Engineer: The target is the biotin carboxyl carrier protein subunit of acetyl-CoA carboxylase from Bacillales, possibly just one domain of it.

Target sequence: MRIISSVSGTVNRLYVKEGQNVALNSIVAIIESMKMEIPIESNSVGKVIQLKVKIGEFVNEGDEIIELEK

Starting minibinder, 86 residues: GPMTLAEFDARQDRGLEEFEEYVRALPPEERRELLEDAREMYRGQVAIFARGEVRYPREGDERARREWLENAERRLRRFEAFAREQ

Computed backbone of the complex, before any changes:
């Protein structure tokens, strides 16, 4: 299960670590885009397998940022 | 585009309800770690809104930010009540 960025922008914050369980719709990251601080929410309950991005990295809309195991 | 306050809160409340159902479907011995991680996430959400880390162009309105914080606190209280029953 993949969590994707809903916008293009720079990863400003990451609130989860590999191995951490997340709840549905929990805020996992903040993307800075056009002076907005946009929350990215988990689309599923699951455990974080891998962080695909780092703080400060630019991402495009649709890029995978976190991979979950259900 | 960015979701409204009401849309955000509705999705968050639904997500908590679905999470509760998910937990209830697990064997009791698998619930503890999941609940501990979720508690940190709900506490974290309160902290995120208290620190003003979410921002939309129209959200210079201090009232809207207070409402997001209050709703996050409400969800944390609901989560904690649910967790005590597990």
């Amino acid at each position: 299960m993949r969590i994707i960025s809903s916008v293009s922008g720079t990863v400003n914050r990451l609130y989860v670590k590999e191995g951490q369980n997340v709840a549905l719709n929990s805020i996992v990251a903040i993307i800075e885009s056009m002076k907005m601080e946009i929350p990215i929410e988990s689309n599923s309950v699951g455990k974080v397998i891998q962080l695909k991005v780092k703080i400060g990295e630019f991402v495009n809309e649709g890029d995978e940022i976190i991979e979950l195991e259900k | 585009g960015p979701m409204t306050l009401a849309e955000f809160d509705a999705r968050q409340d639904r997500g908590l309800e679905e999470f509760e159902e998910y937990v209830r479907a697990l064997p009791p011995e698998e619930r503890r770690e999941l609940l501990e991680d979720a508690r940190e996430m709900y506490r974290g959400q309160v902290a995120i809104f208290a620190r003003g880390e979410v921002r939309y162009p129209r959200e210079g309105d201090e009232r809207a930010r207070r409402e997001w914080l209050e709703n996050a606190e409400r969800r944390l209280r609901r989560f904690e009540a649910f967790a005590r029953e597990q």

Where does the binder sit?

Analyst: Two binder helices cover the target's N21 to I27 stretch and the nearby E41 and V45. A binder loop runs along the target's M36 to P39 strand and reaches its R13 and Y15. All the structures and binding effects here come from computation, not measurement.

Engineer: What does the first step, M3H+Y56M, do?

Analyst: It is predicted to strengthen binding and becomes the baseline. Binder position 3 gives up a faint contact with target E41, while M56 lies against target I38 and P39, as the tyrosine did. Binder F19 loses contact with target V45. Flexible methionine may fit that nonpolar patch better, but neither edit can be credited separately.

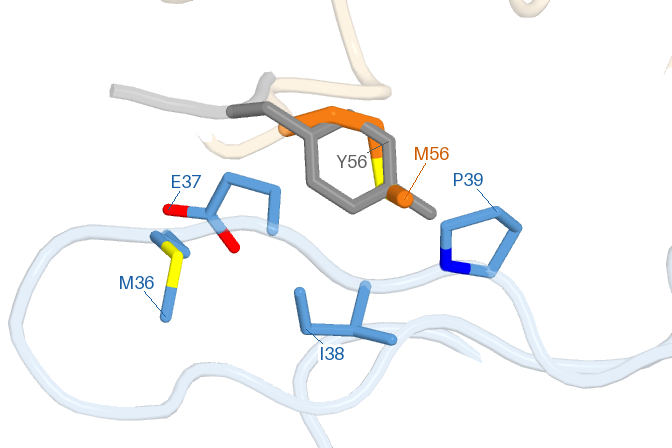
Y56M beside target M36, E37, I38 and P39, with the old side chain gray, the new one orange and target residues blue. Throughout, dashed lines are the polar contacts of just the one model drawn; some don't hold up in repeat predictions, and the text doesn't count them.

Engineer: And Q45K, in the second helix?

Analyst: Predicted binding is greatly reduced. Binder Q45 only grazes target S26 and I27, yet with lysine there is no reliable bound arrangement. A longer, charged side chain may be hard to accommodate there.

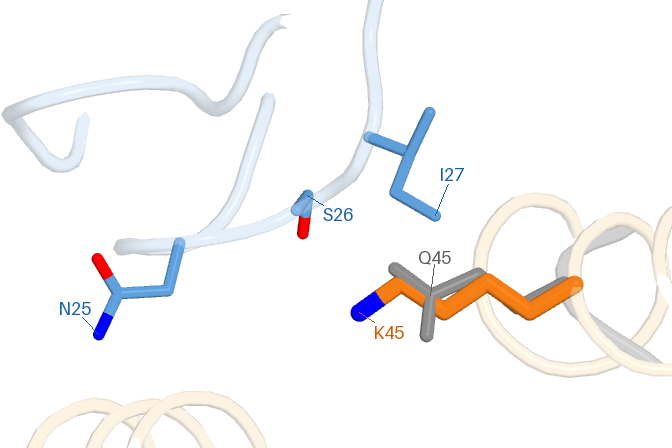
Q45K beside target N25, S26 and I27.

Engineer: What about R11N+Q45I?

Analyst: That pair is predicted to bind far more weakly. Binder R11, in the first helix, has a backbone hydrogen bond with target N25 and a salt bridge to target E41. Short, neutral asparagine cannot supply that bridge. The variant's placement is uncertain, though, and branched isoleucine could also contribute.

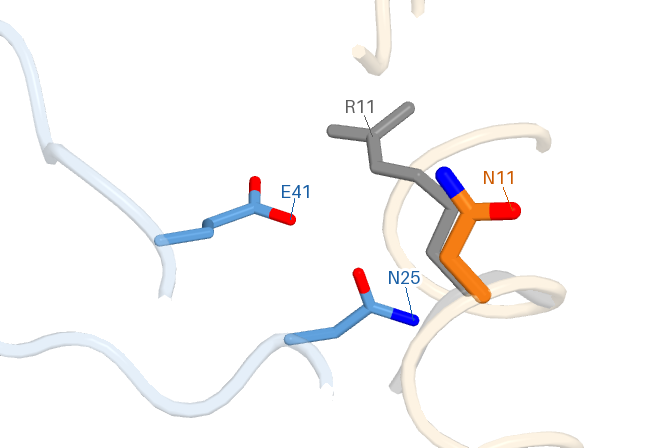
R11N, laid onto the earlier design's pose, with target N25 and E41.

Engineer: How does R11Y+E33L fare?

Analyst: It is predicted to be very damaging, leaving no dependable model of the complex. Tyrosine also removes the positive charge facing target E41. Leucine removes a negative charge that lightly contacts target N21 and K47. Either loss could matter.

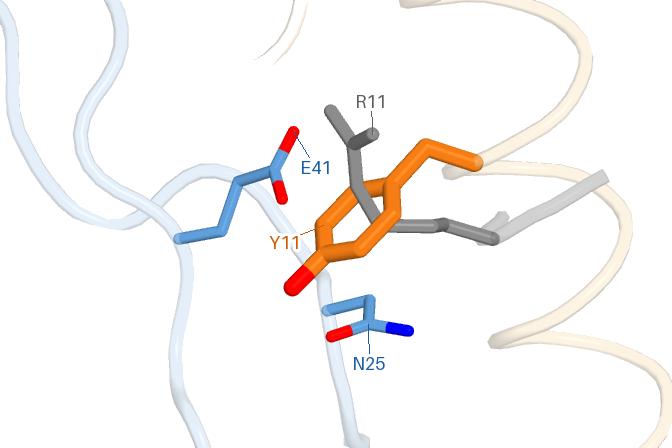
R11Y with target N25 and E41.

Engineer: And Q45Y alone?

Analyst: The design is predicted to bind much worse. A bulky ring replaces the amide beside target S26 and I27, and the binder cannot be placed with confidence. Tyrosine is neutral, so charge alone cannot explain this position's sensitivity.

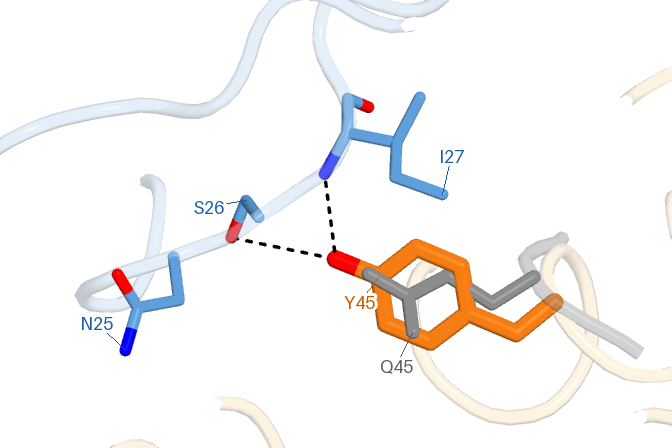
Q45Y beside target N25, S26 and I27.

Engineer: What happens with Q45R?

Analyst: It too is predicted to weaken binding sharply, with no trustworthy new contacts to inspect. Lysine, tyrosine and arginine all reach farther than glutamine, suggesting limited room near target S26 and I27.

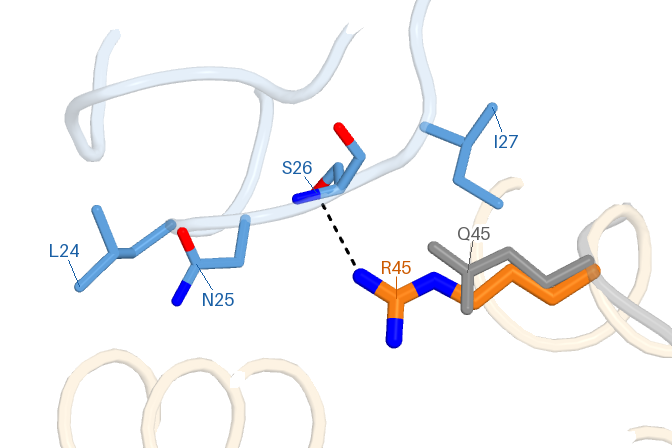
Q45R beside target L24, N25, S26 and I27.

Engineer: What does Q12R+L34I do?

Analyst: Predicted binding is severely reduced, and the bound geometry becomes unclear. Binder Q12 hydrogen-bonds to the target's N25 backbone and E41, while binder L34 rests on target N21. Arginine may be too long for those bonds, or isoleucine's branch may disturb the packing.

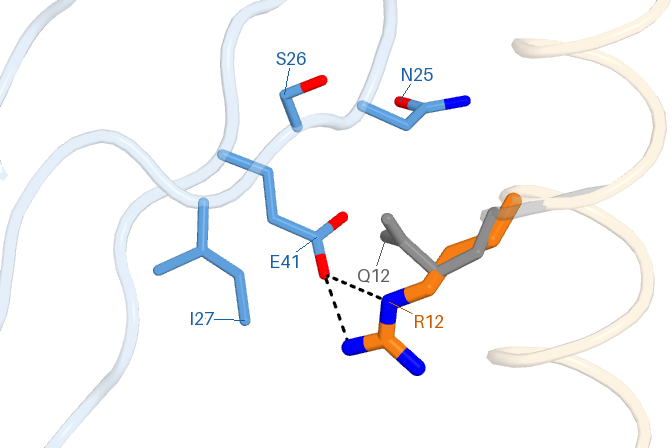
Q12R with target N25, S26, I27 and E41.

Engineer: And R55E, in the binder's loop?

Analyst: It is predicted to bind more weakly. Arginine lies against target E37, and their backbones share a hydrogen bond. Glutamate loses those contacts and puts a negative charge near E37, so repulsion is a likely cause.

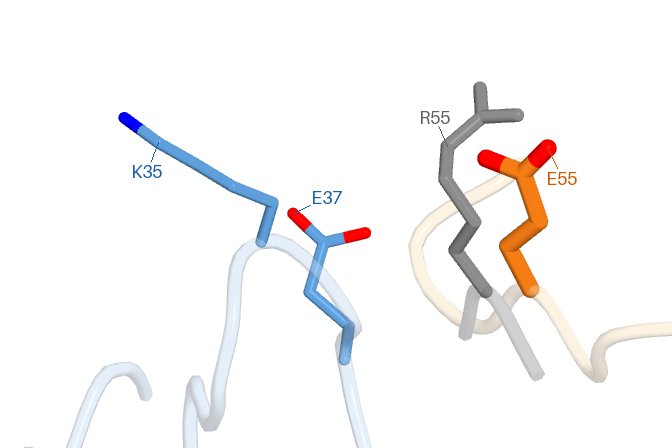
R55E with target K35 and E37.

Engineer: How about G15A+E18A?

Analyst: This is predicted to be highly damaging, and no convincing complex emerges. Binder G15 skims target L24 and N25, where even an added methyl group might crowd the helix. Alanine at 18 also shortens a side chain that rests on target L24.

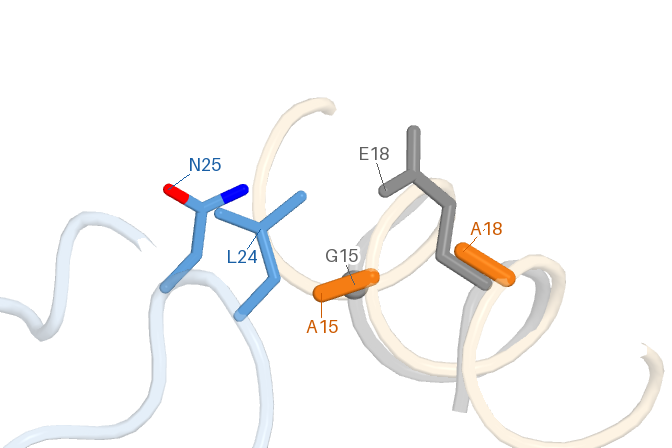
G15A+E18A, laid onto the earlier design's pose, with target L24 and N25.

Engineer: And E53T+V54A?

Analyst: The pair is predicted to bind far worse. Binder E53 forms a salt bridge with target R13 and a hydrogen bond with target Y15, while binder V54 covers target P39. The smaller replacements probably cannot keep those contacts, although their own positions are unresolved.

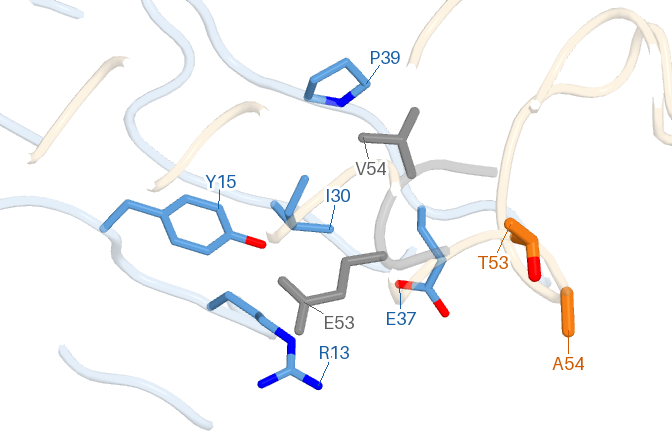
E53T+V54A, laid onto the earlier design's pose, with target R13, Y15, I30, E37 and P39.

Engineer: What comes of D9E+P57S?

Analyst: Predicted binding is improved, and both edits join M3H+Y56M in the baseline. Binder position 9 has no lasting target contact either way. Serine touches target M36 less than proline did, and binder R58 now packs there, while binder M56 leaves target I38. Removing proline may let the loop resettle, but its effect is not isolated.

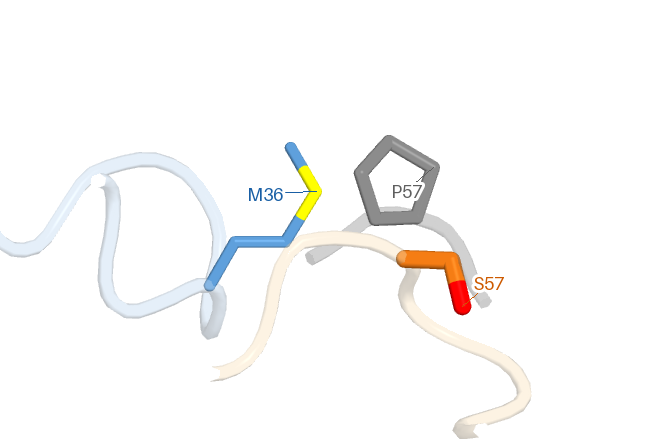
P57S beside target M36.

Engineer: From there, what about Y42H+M56L?

Analyst: It is predicted to weaken binding. Histidine loses the tyrosine's slight contact with target A23. Leucine meets target I38 instead of P39, and binder R58 comes off target M36. The shifted loop packing may be responsible, though position 42 could share the cost.

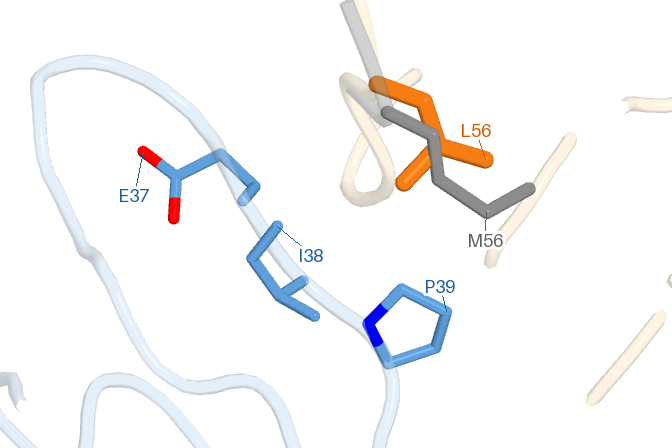
M56L with target E37, I38 and P39.

Engineer: And G15S+S57V?

Analyst: That variant is predicted to bind much more weakly, with no credible placement. Serine adds bulk beside target L24 and N25, again suggesting crowding. Branched valine near target M36 might also constrain the binder's loop.

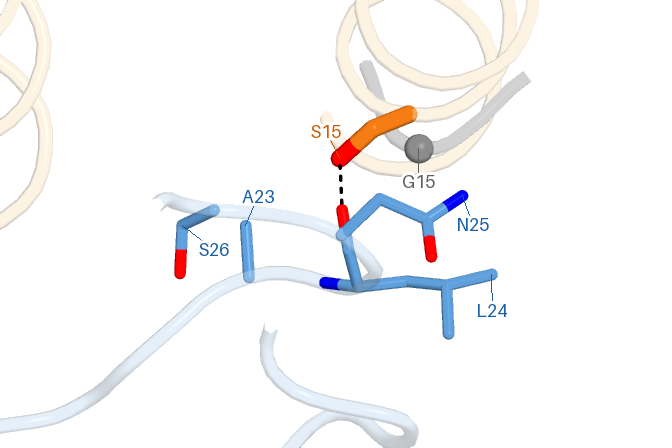
G15S beside target A23, L24, N25 and S26.

Engineer: How does G15A+D37E do?

Analyst: Predicted binding is greatly reduced, and the new contacts cannot be read reliably. Binder D37 hydrogen-bonds to both the backbone and side chain of target N21, a geometry that longer glutamate could spoil. The binder's G15 is replaced too, so the cause remains ambiguous.

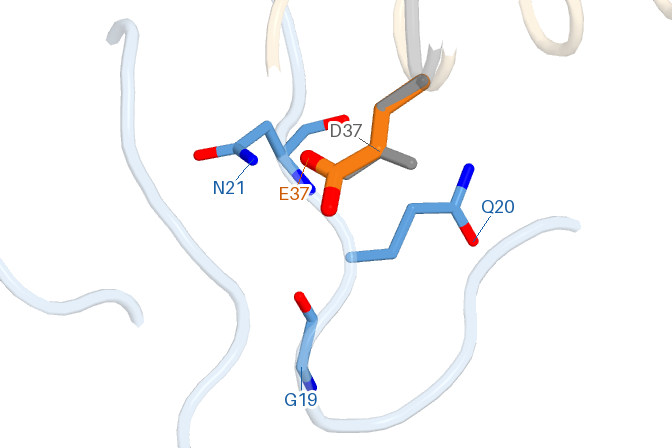
D37E, laid onto the earlier design's pose, with target G19, Q20 and N21.

Engineer: What about R11H+R55Y?

Analyst: Together they are predicted to be severely damaging. The binder's arginines face target E41 and E37, respectively. Largely uncharged rings probably complement those acids poorly, though the resulting complex is too uncertain to show how.

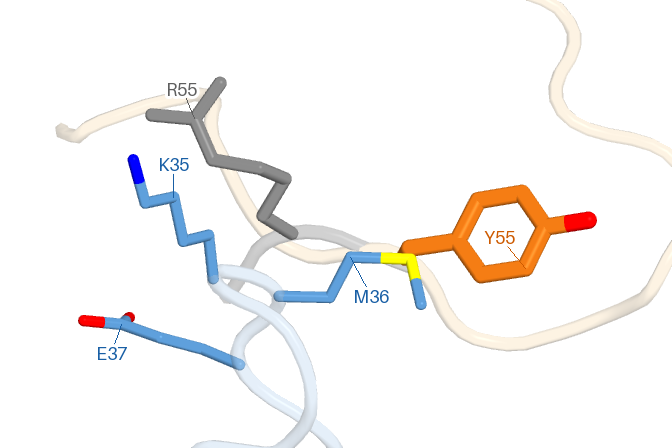
R55Y with target K35, M36 and E37.

Engineer: And L26A?

Analyst: It is predicted to bind more tightly and enters the baseline. Neither residue at this binder loop position keeps contact with the target, and binder Q12 loses its hydrogen bond to target E41. The contacts do not explain the gain.

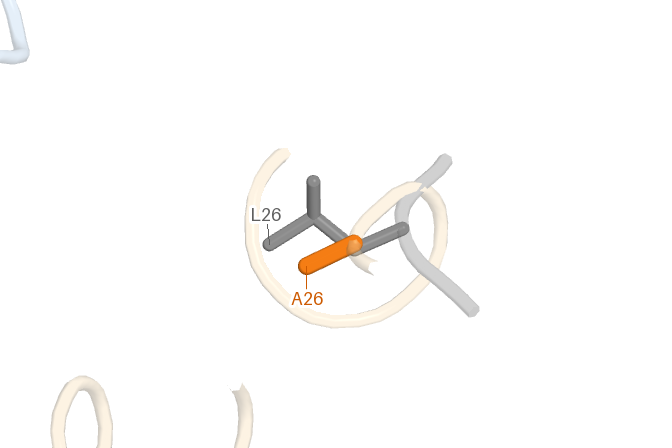
L26A, with no target residue close enough to be drawn.

Engineer: What does F19Y+Y22S change?

Analyst: Predicted binding is essentially unchanged, so the baseline stays. Binder Y19 keeps the phenylalanine's contacts with target A23 and V45 and adds target V22. Binder S22 retains little of the tyrosine's packing against target V45. The gain and loss may cancel.

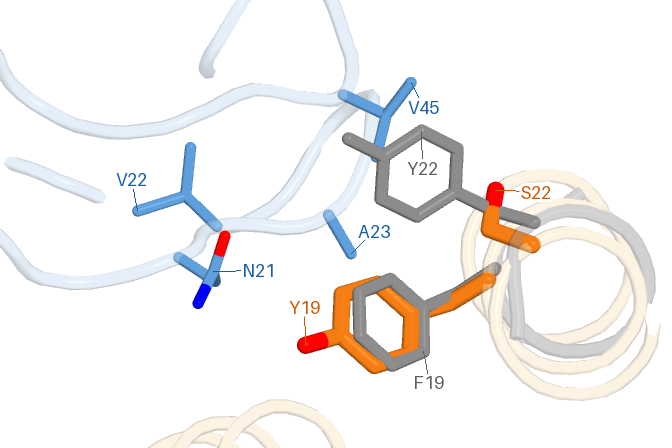
F19Y+Y22S with target N21, V22, A23 and V45.

Engineer: And L34M+R55A?

Analyst: This step is predicted to bind worse. Methionine still rests on target N21, but alanine loses the backbone hydrogen bond and most contact with target E37. Binder E33 loses a salt bridge to target K47, and binder F49 leaves target I27. New contacts from binder F19 to target N21 and V22, and from binder Y22 to target N21, apparently do not compensate.

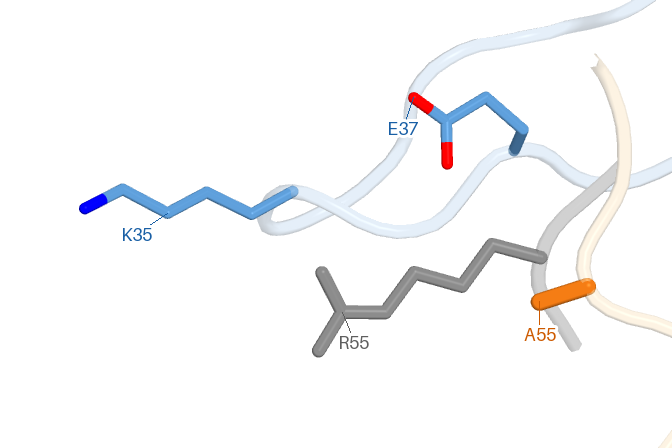
R55A with target K35 and E37.

Engineer: Which design is best overall?

Analyst: The one carrying M3H+D9E+L26A+Y56M+P57S. It is predicted to bind far more tightly than the start, with a confidently modelled interface.

Final sequence: GPHTLAEFEARQDRGLEEFEEYVRAAPPEERRELLEDAREMYRGQVAIFARGEVRMSREGDERARREWLENAERRLRRFEAFAREQ

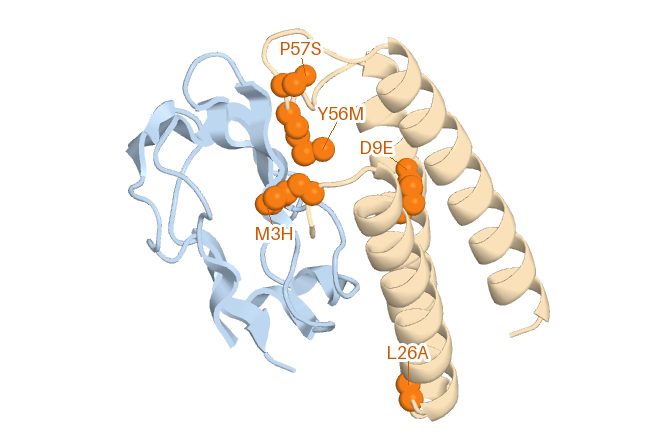
The whole final complex, with the target pale blue, the binder pale orange and side chains that differ from the start as orange spheres.

Engineer: So what does this target want from a binder?

Analyst: The predictions favor complementary charges: binder R11 against target E41, binder E53 against target R13, and binder R55 along target E37. They also favor keeping hydrogen-bonding side chains, with binder Q12 at target N25 and binder D37 at target N21. Of these positions, only 55 was edited alone.

Nonpolar packing completes the modelled interface. Binder F8, I48 and F49 cover target I27, binder F19 and M41 meet target A23, and binder V54 and M56 cover target P39. Either phenylalanine or tyrosine appears to fit binder position 19.

On the binder, the predictions argue against an acid at 55, anything longer than glutamine at 45 and, from paired edits only, replacing the glycine at 15. Even a position that hardly touches the target can leave little freedom for change.